Biochemist: The target is a bacterial thioesterase domain-containing protein: MKYHETPLQVRFFEVDSYGVVWHGHYIGWFEVGRNDLTERFHLGPLQLKEKSLLAPVVELTCEYKLPAAFGDFLLIRTTMERTEVAKLIFHYRVLSQGNGKVLATGSTTHVLTDLKGNLLYRVPPEVFEKIEEMRKYLEV

The starting design is an 88-residue minibinder: MEKILRANGMSIKLITEEGEDGVTLRIKFTYLNDGGKVRTKRVTFKFFYLAHAERTIAKAEDIVSKWDSYSEERKAFIKRMFINLLAS

Backbone model:
Amino acid sequence: MKYHETPLQVRFFEVDSYGVVWHGHYIGWFEVGRNDLTERFHLGPLQLKEKSLLAPVVELTCEYKLPAAFGDFLLIRTTMERTEVAKLIFHYRVLSQGNGKVLATGSTTHVLTDLKGNLLYRVPPEVFEKIEEMRKYLEV
Amino acid sequence: MEKILRANGMSIKLITEEGEDGVTLRIKFTYLNDGGKVRTKRVTFKFFYLAHAERTIAKAEDIVSKWDSYSEERKAFIKRMFINLLAS
């Protein structure tokens, strides 16, 4: 199983006055990693919207393992799980680059919909092909 | 511990489980979409401390307590952004 790796640095806004990252920011970091991956395959949020599609999150899990601190360099590792064509499941690990420790893990489940939020009867062939390309890239 | 919060056309179920290595909070948000169909969103957090779960629970409680007073636009925003709002 292969993953897509996205580096980032903890910003000043992401820490509290005691220098500890508010744990909600890990969800934003999952999004950064997912967008970095999906945009490569023309499946990012704006790219889907141009095709009159949305991919809302319908399920999220997040396990907080270790705190991150201001100025930390992080690695976001994103992969996906093979599923039915109308559902995408991504998995995340957030690591400290300095010591390699896992700070958080999680997953998001997305469904493909039209702009009104209705589940698609069929995924357009163009989108299906891009999903298959992403799956091959991740070796899943 | 299980808690079910309800308002007109929506509910939030909260299950808190304290374990040896943390606190698991499971959240099920059930609501009606624009077409009147039932939809759900599910969130699971595993925190180090109960206090972190309690902050998230308080956000869910605030949403439910104000739900009937929200405009339709505000309700639609919360339906769309529920997971992000809980994480904020």

Where do they meet?

Structural biologist: Binder strand 4 pairs with the target strand running from V58 to Y64, through backbone hydrogen bonds from binder R42, T44 and K46. The binder's two helices reach a neighboring patch that includes target W22, H23 and I27. All the structures and binding effects here come from computation, not measurement.

Biochemist: Call the best design so far the template. What does the replacement A76→L in binder helix 2 do?

Structural biologist: Predicted binding stays about the same. Neither alanine nor the larger leucine makes steady contact with the target, so the template keeps alanine.

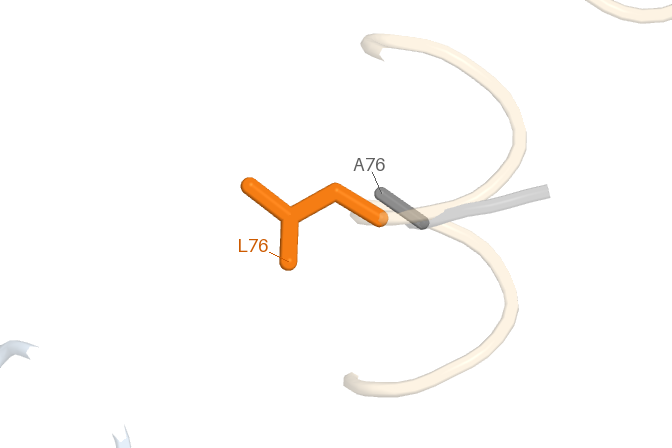
Binder A76→L, old side chain gray and new orange; target residues, blue in other close-ups, are too distant to appear. In every panel, a dashed line is a polar contact in that particular model; only those that persist from model to model count as bonds in the text.

Biochemist: And S88→Q, at the binder's tail?

Structural biologist: The calculation has no real preference, and serine stays. Both residues hydrogen-bond to target W22 through their backbone, which may explain why the side chain matters little.

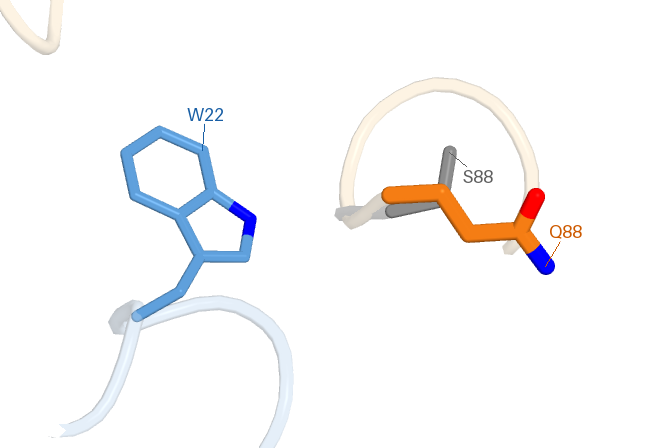
Binder S88→Q beside target W22.

Biochemist: What about H52→Y in helix 1?

Structural biologist: It is about level by the score. Histidine rests against target H23, and the larger tyrosine reaches W22 too, but that extra aromatic contact brings no clear benefit. The template is unchanged.

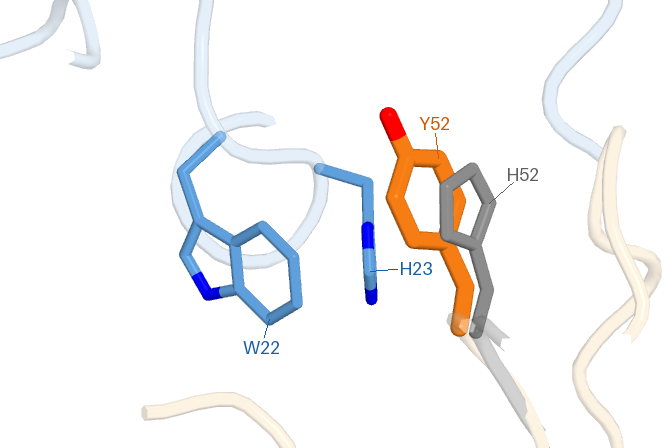
Binder H52→Y with target W22 and H23.

Biochemist: How does F48→R fare, in the loop after strand 4?

Structural biologist: Computed binding hardly moves, so phenylalanine remains. Its ring lies against target Y64, K65 and L66, whereas arginine finds no lasting partner. The contacts don't explain why that loss is tolerated.

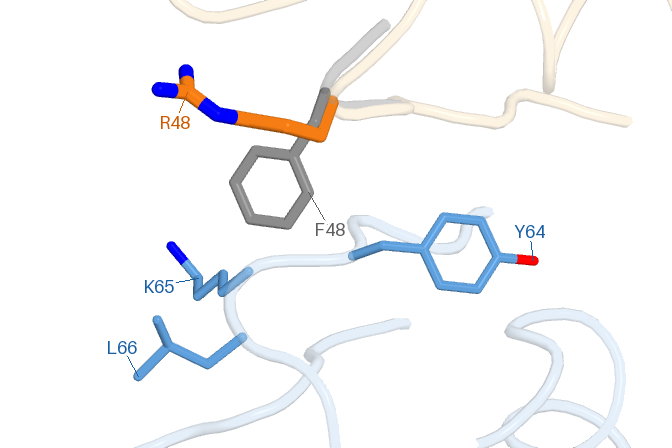
Binder F48→R with target Y64, K65 and L66.

Biochemist: And F45→M, on strand 4 itself?

Structural biologist: This candidate roughly ties with the template and is set aside. Phenylalanine sits against target I27, C62 and Y64, while flexible methionine only grazes those and L60. An aromatic ring seems dispensable here.

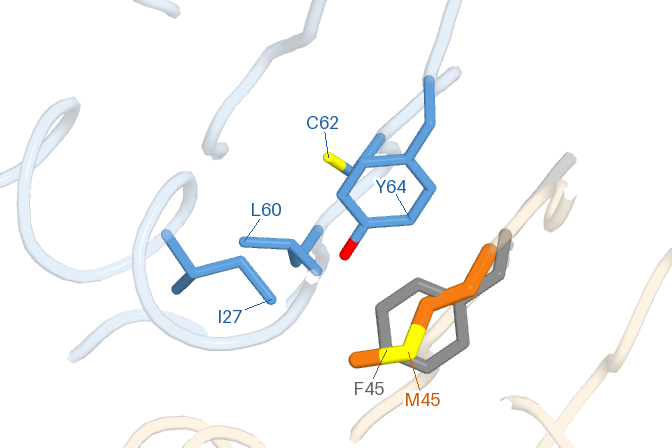
Binder F45→M among target I27, L60, C62 and Y64.

Biochemist: Suppose F45→L and F47→L on strand 4 come with D62→E in helix 1?

Structural biologist: Predicted binding is stronger, and all three enter the template. Binder L45 lightly touches target H23, I27, L60 and C62, while binder L47 keeps the old ring's contacts with target H23 and Y64. Neither acid at binder position 62 has a steady target partner. Elsewhere, binder T56 gains a hydrogen bond to target H23 and binder I83 meets target E59, though the tail's bond to target W22 goes. Smaller hydrophobic residues may let the helices settle closer, but no replacement can be credited alone.

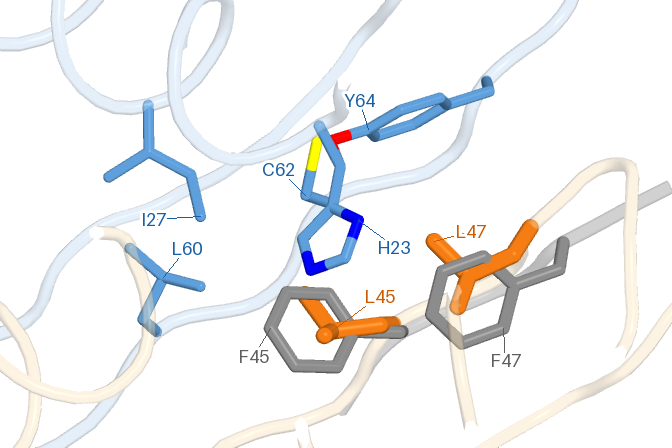
Binder F45→L and F47→L with target H23, I27, L60, C62 and Y64.

Biochemist: From there, what does V43→A on strand 4 do?

Structural biologist: It makes little difference to predicted binding, so valine stays. Alanine nestles against target L60, which valine only brushes, but contacts with target T61 and E59 are lost elsewhere.

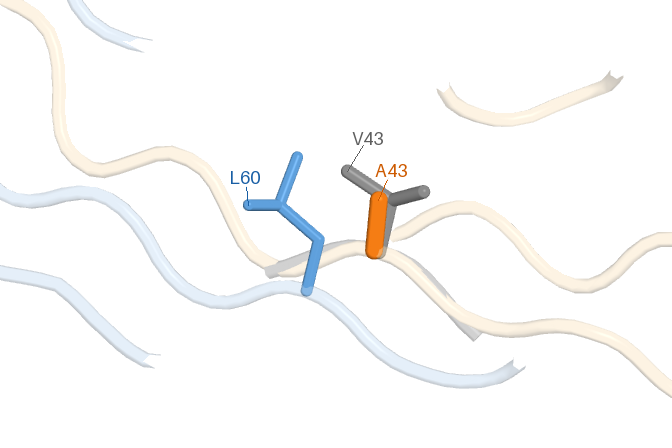
Binder V43→A beside target L60.

Biochemist: What about V43→Y and L45→I, with Y49→H in the following loop?

Structural biologist: Computed binding goes down sharply, and the template stands. Binder Y43 and I45 turn light touches into packing against target L60 and C62, respectively, but histidine loses the tyrosine's contact with target V20. Extra bulk on the strand or a looser loop could be responsible.

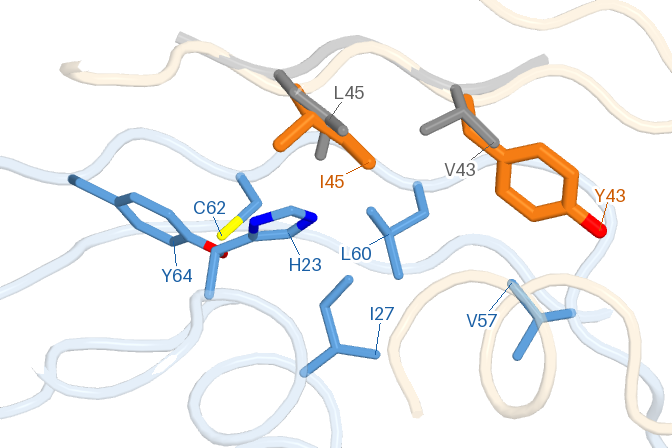
Binder L45→I and V43→Y with target H23, I27, V57, L60, C62 and Y64.

Biochemist: And L45→F and L47→F, together with A87→R in helix 2?

Structural biologist: That candidate is inferior by the score and is dropped. The phenylalanines resume their original contacts. Arginine keeps alanine's contacts with target G24 and I27 and adds a salt bridge to E31, while binder H52 loses target W22. Undoing the leucines may outweigh the new charge pair, though arginine could carry its own cost.

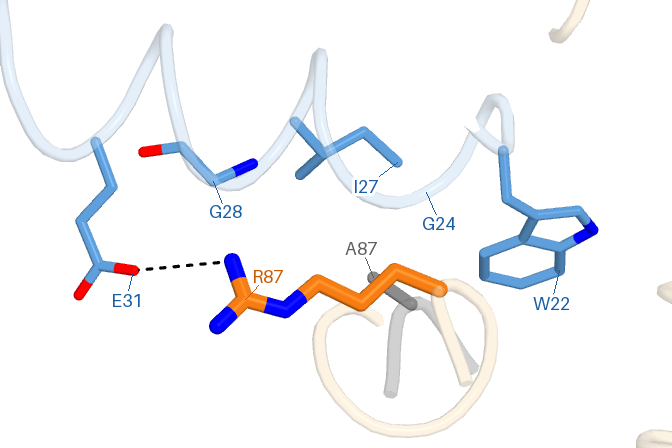
Binder A87→R with target W22, G24, I27, G28 and E31.

Biochemist: How about T44→S and K46→H on strand 4, plus I83→F in helix 2?

Structural biologist: Predicted binding is weaker, so none is kept. Both strand positions retain their backbone bonds and their packing against target T61 and E63. Phenylalanine adds target V58 to isoleucine's partners V57, E59 and L60, while binder K41 loses that same valine. Such similar contacts leave the decline unexplained.

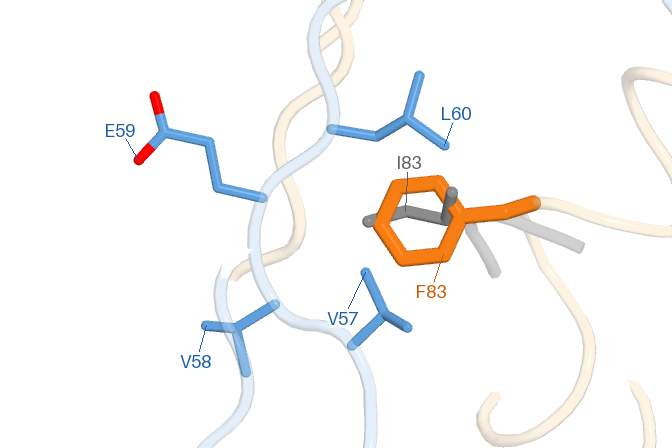
Binder I83→F with target V57, V58, E59 and L60.

Biochemist: What happens with V43→I, plus L86→D and A87→R in helix 2?

Structural biologist: The calculation strongly disfavors them, and the template holds. Isoleucine meets target L60 more fully than valine, but aspartate loses leucine's slight touch on target W22, and arginine gives up alanine's contacts with target G24 and I27. Two charges may suit this largely nonpolar patch poorly, since burying them means stripping away water.

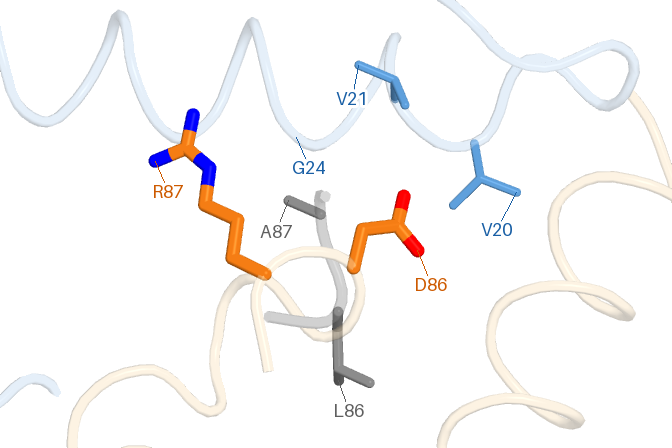
Binder A87→R and L86→D near target V20, V21 and G24, with the old binder laid onto the new pose.

Biochemist: And L47→K, F48→Y and A87→G?

Structural biologist: Predicted binding is far weaker, and all three are discarded. In the template, these positions cover target H23, G24, I27 and Y64 through P67. The candidate cannot be placed reliably, so its contacts are unknown. A charge at a packing position and a helix-loosening glycine are plausible liabilities.

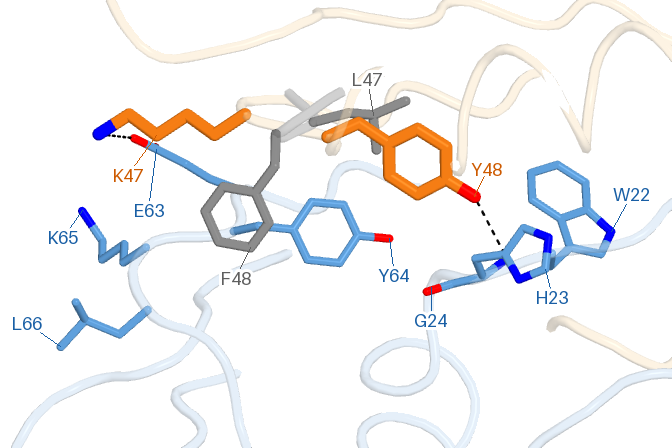
Binder F48→Y and L47→K with target W22 through G24 and E63 through L66.

Biochemist: What of K46→E and L47→F, with R55→K in helix 1?

Structural biologist: This set is far inferior by the score and isn't adopted. Glutamate preserves lysine's backbone bonds but puts a negative charge beside target E63, so repulsion is a likely contributor. Binder F47 still meets target H23 and Y64, and binder K55 still meets target W22. Elsewhere, binder F48 loses target P67 and binder H52 loses target W22.

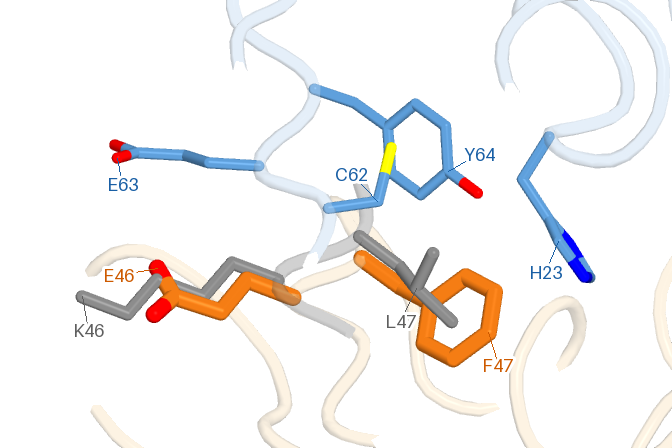
Binder K46→E and L47→F with target H23, C62, E63 and Y64.

Biochemist: How does F48→R do on the present template?

Structural biologist: Computed binding is again essentially unchanged, and phenylalanine stays. Its ring spans target Y64 through P67, whereas arginine reaches only Y64. This loop position seems more tolerant than its broad contact suggests.

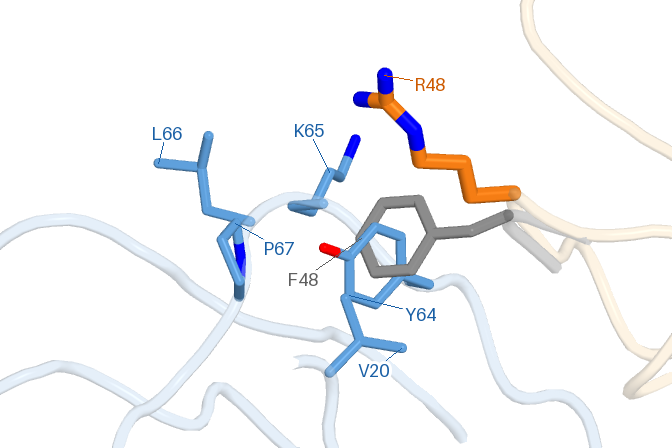
Binder F48→R with target V20 and Y64 through P67.

Biochemist: And R80→L in helix 2?

Structural biologist: It is favored by the calculation and joins the template. Arginine has no stable target partner, but leucine settles against target L54 and P56, probably extending the interface over nonpolar surface that suits it. Binder V43, L45 and F48 also gain packing against target L60, H23 and V20, respectively.

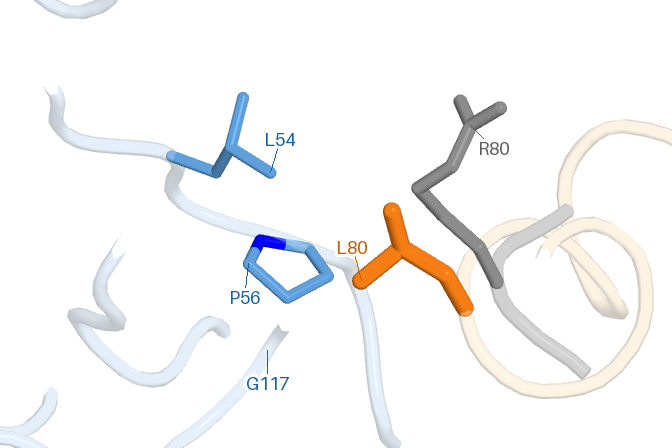
Binder R80→L with target L54, P56 and G117.

Biochemist: What about F48→Y, with T56→S in helix 1 and N84→T in helix 2?

Structural biologist: Computed binding goes down, so the template is retained. Tyrosine only skims target Y64 and K65, in place of phenylalanine's broad contact. Serine loses the hydrogen bond to target H23, and binder position 84 loses a faint touch on target V57. Since binder position 48 tolerates arginine, the missing hydrogen bond is a reasonable suspect, though unproven.

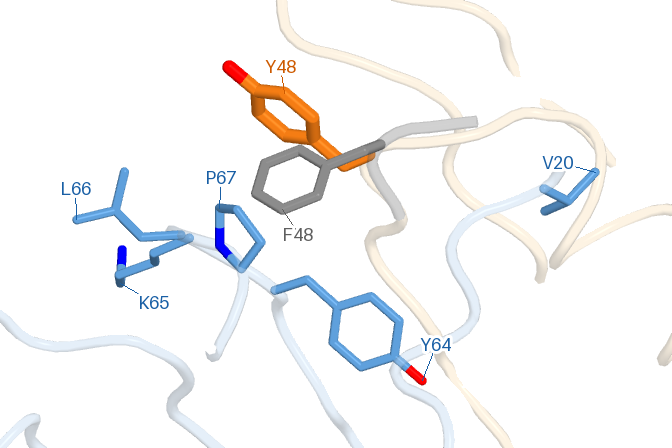
Binder F48→Y with target V20 and Y64 through P67.

Biochemist: How do K46→R, L47→M and L80→Q fare together?

Structural biologist: They are disfavored by the calculation and left out. Arginine keeps the backbone bonds and adds a salt bridge to target E63, and methionine retains leucine's partners. Polar glutamine, however, only grazes target L54 and P56, and binder V43 loosens from target L60. The lost nonpolar packing may cost more than the salt bridge supplies.

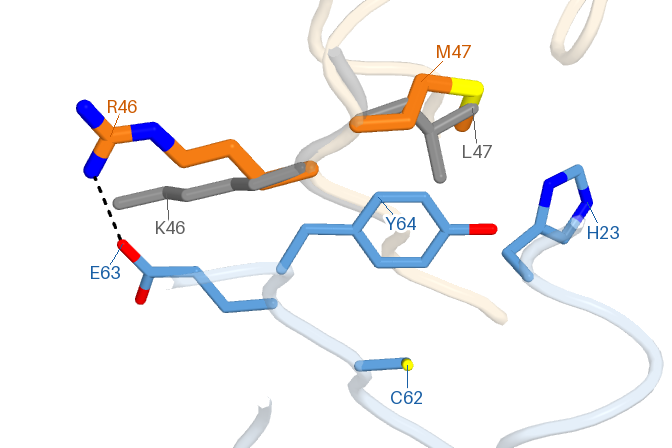
Binder K46→R and L47→M with target H23, C62, E63 and Y64.

Biochemist: And N8→K in a loop, K37→D on strand 4 and S88→Q?

Structural biologist: Predicted binding is much the same, and none is carried forward. Binder positions 8 and 37 lack steady target contacts before and after, and either tail residue just brushes target W22. Binder Y49 and H52 lose contacts with target V20 and W22, respectively, at no evident net cost.

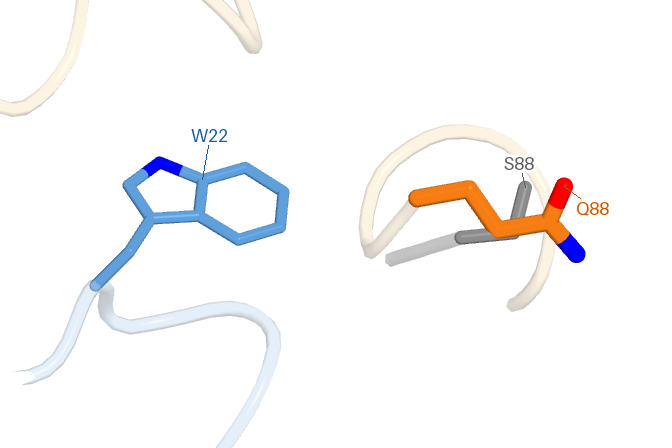
Binder S88→Q near target W22.

Biochemist: What does L14→Y on strand 2 do?

Structural biologist: The candidate is comparable by the score, so leucine stays. Neither residue engages the target steadily, although binder F48 slips away from target V20.

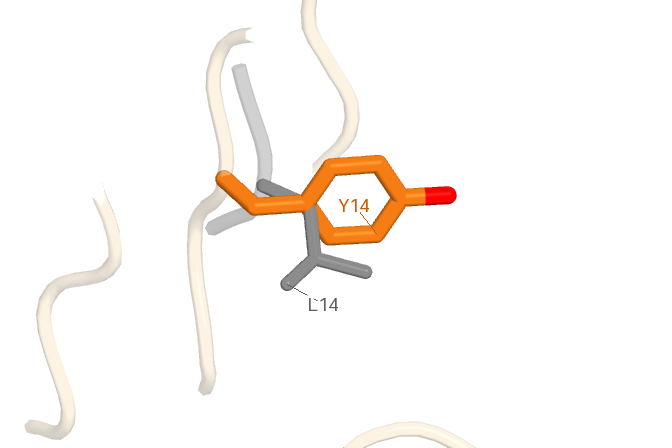
Binder L14→Y, with no target residue close enough to draw.

Biochemist: Which design comes out best overall?

Structural biologist: The one carrying F45→L, F47→L, D62→E and R80→L. Its predicted binding is stronger than the starting design's, and its interface is modelled with confidence.

Its sequence is: MEKILRANGMSIKLITEEGEDGVTLRIKFTYLNDGGKVRTKRVTLKLFYLAHAERTIAKAEEIVSKWDSYSEERKAFIKLMFINLLAS

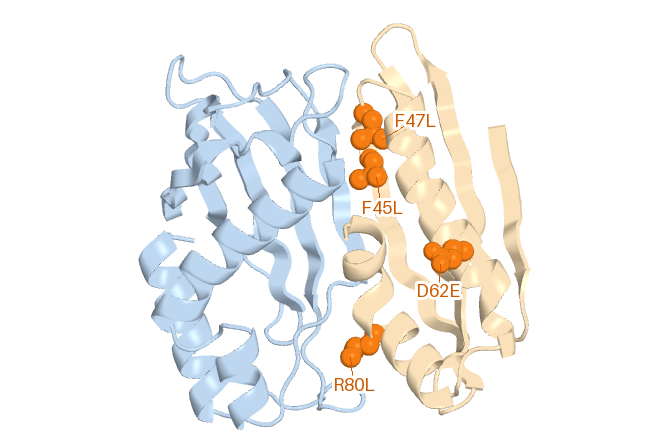
The final complex, target pale blue and binder pale orange, with side chains that differ from the start as orange spheres.

Biochemist: So what does this target want from a binder?

Structural biologist: The predictions favor a paired strand flanked by nonpolar packing. Binder R42, T44 and K46 supply backbone bonds to target V58, L60, C62 and Y64. Leucines at binder positions 45 and 47 suit the area around target H23, where binder T56 adds a hydrogen bond, though that evidence comes from combined replacements. The clearest single preference is leucine at binder position 80, against target L54 and P56. Binder I83 and the small A87 continue that surface toward target L60 and I27, while binder Y49 covers target Y18 and V20. Binder positions 43, 48, 52 and 88 tolerate some variation.

The calculation disfavors combinations that put an acid at binder position 46 beside target E63, charges at binder 86 and 87, or lysine at binder 47 with glycine at 87. It also disfavors those that give up the contacts of binder Y49, T56 or L80. Neither candidate that adds a salt bridge comes out ahead, so the predictions favor preserving the nonpolar fit before adding charge pairs.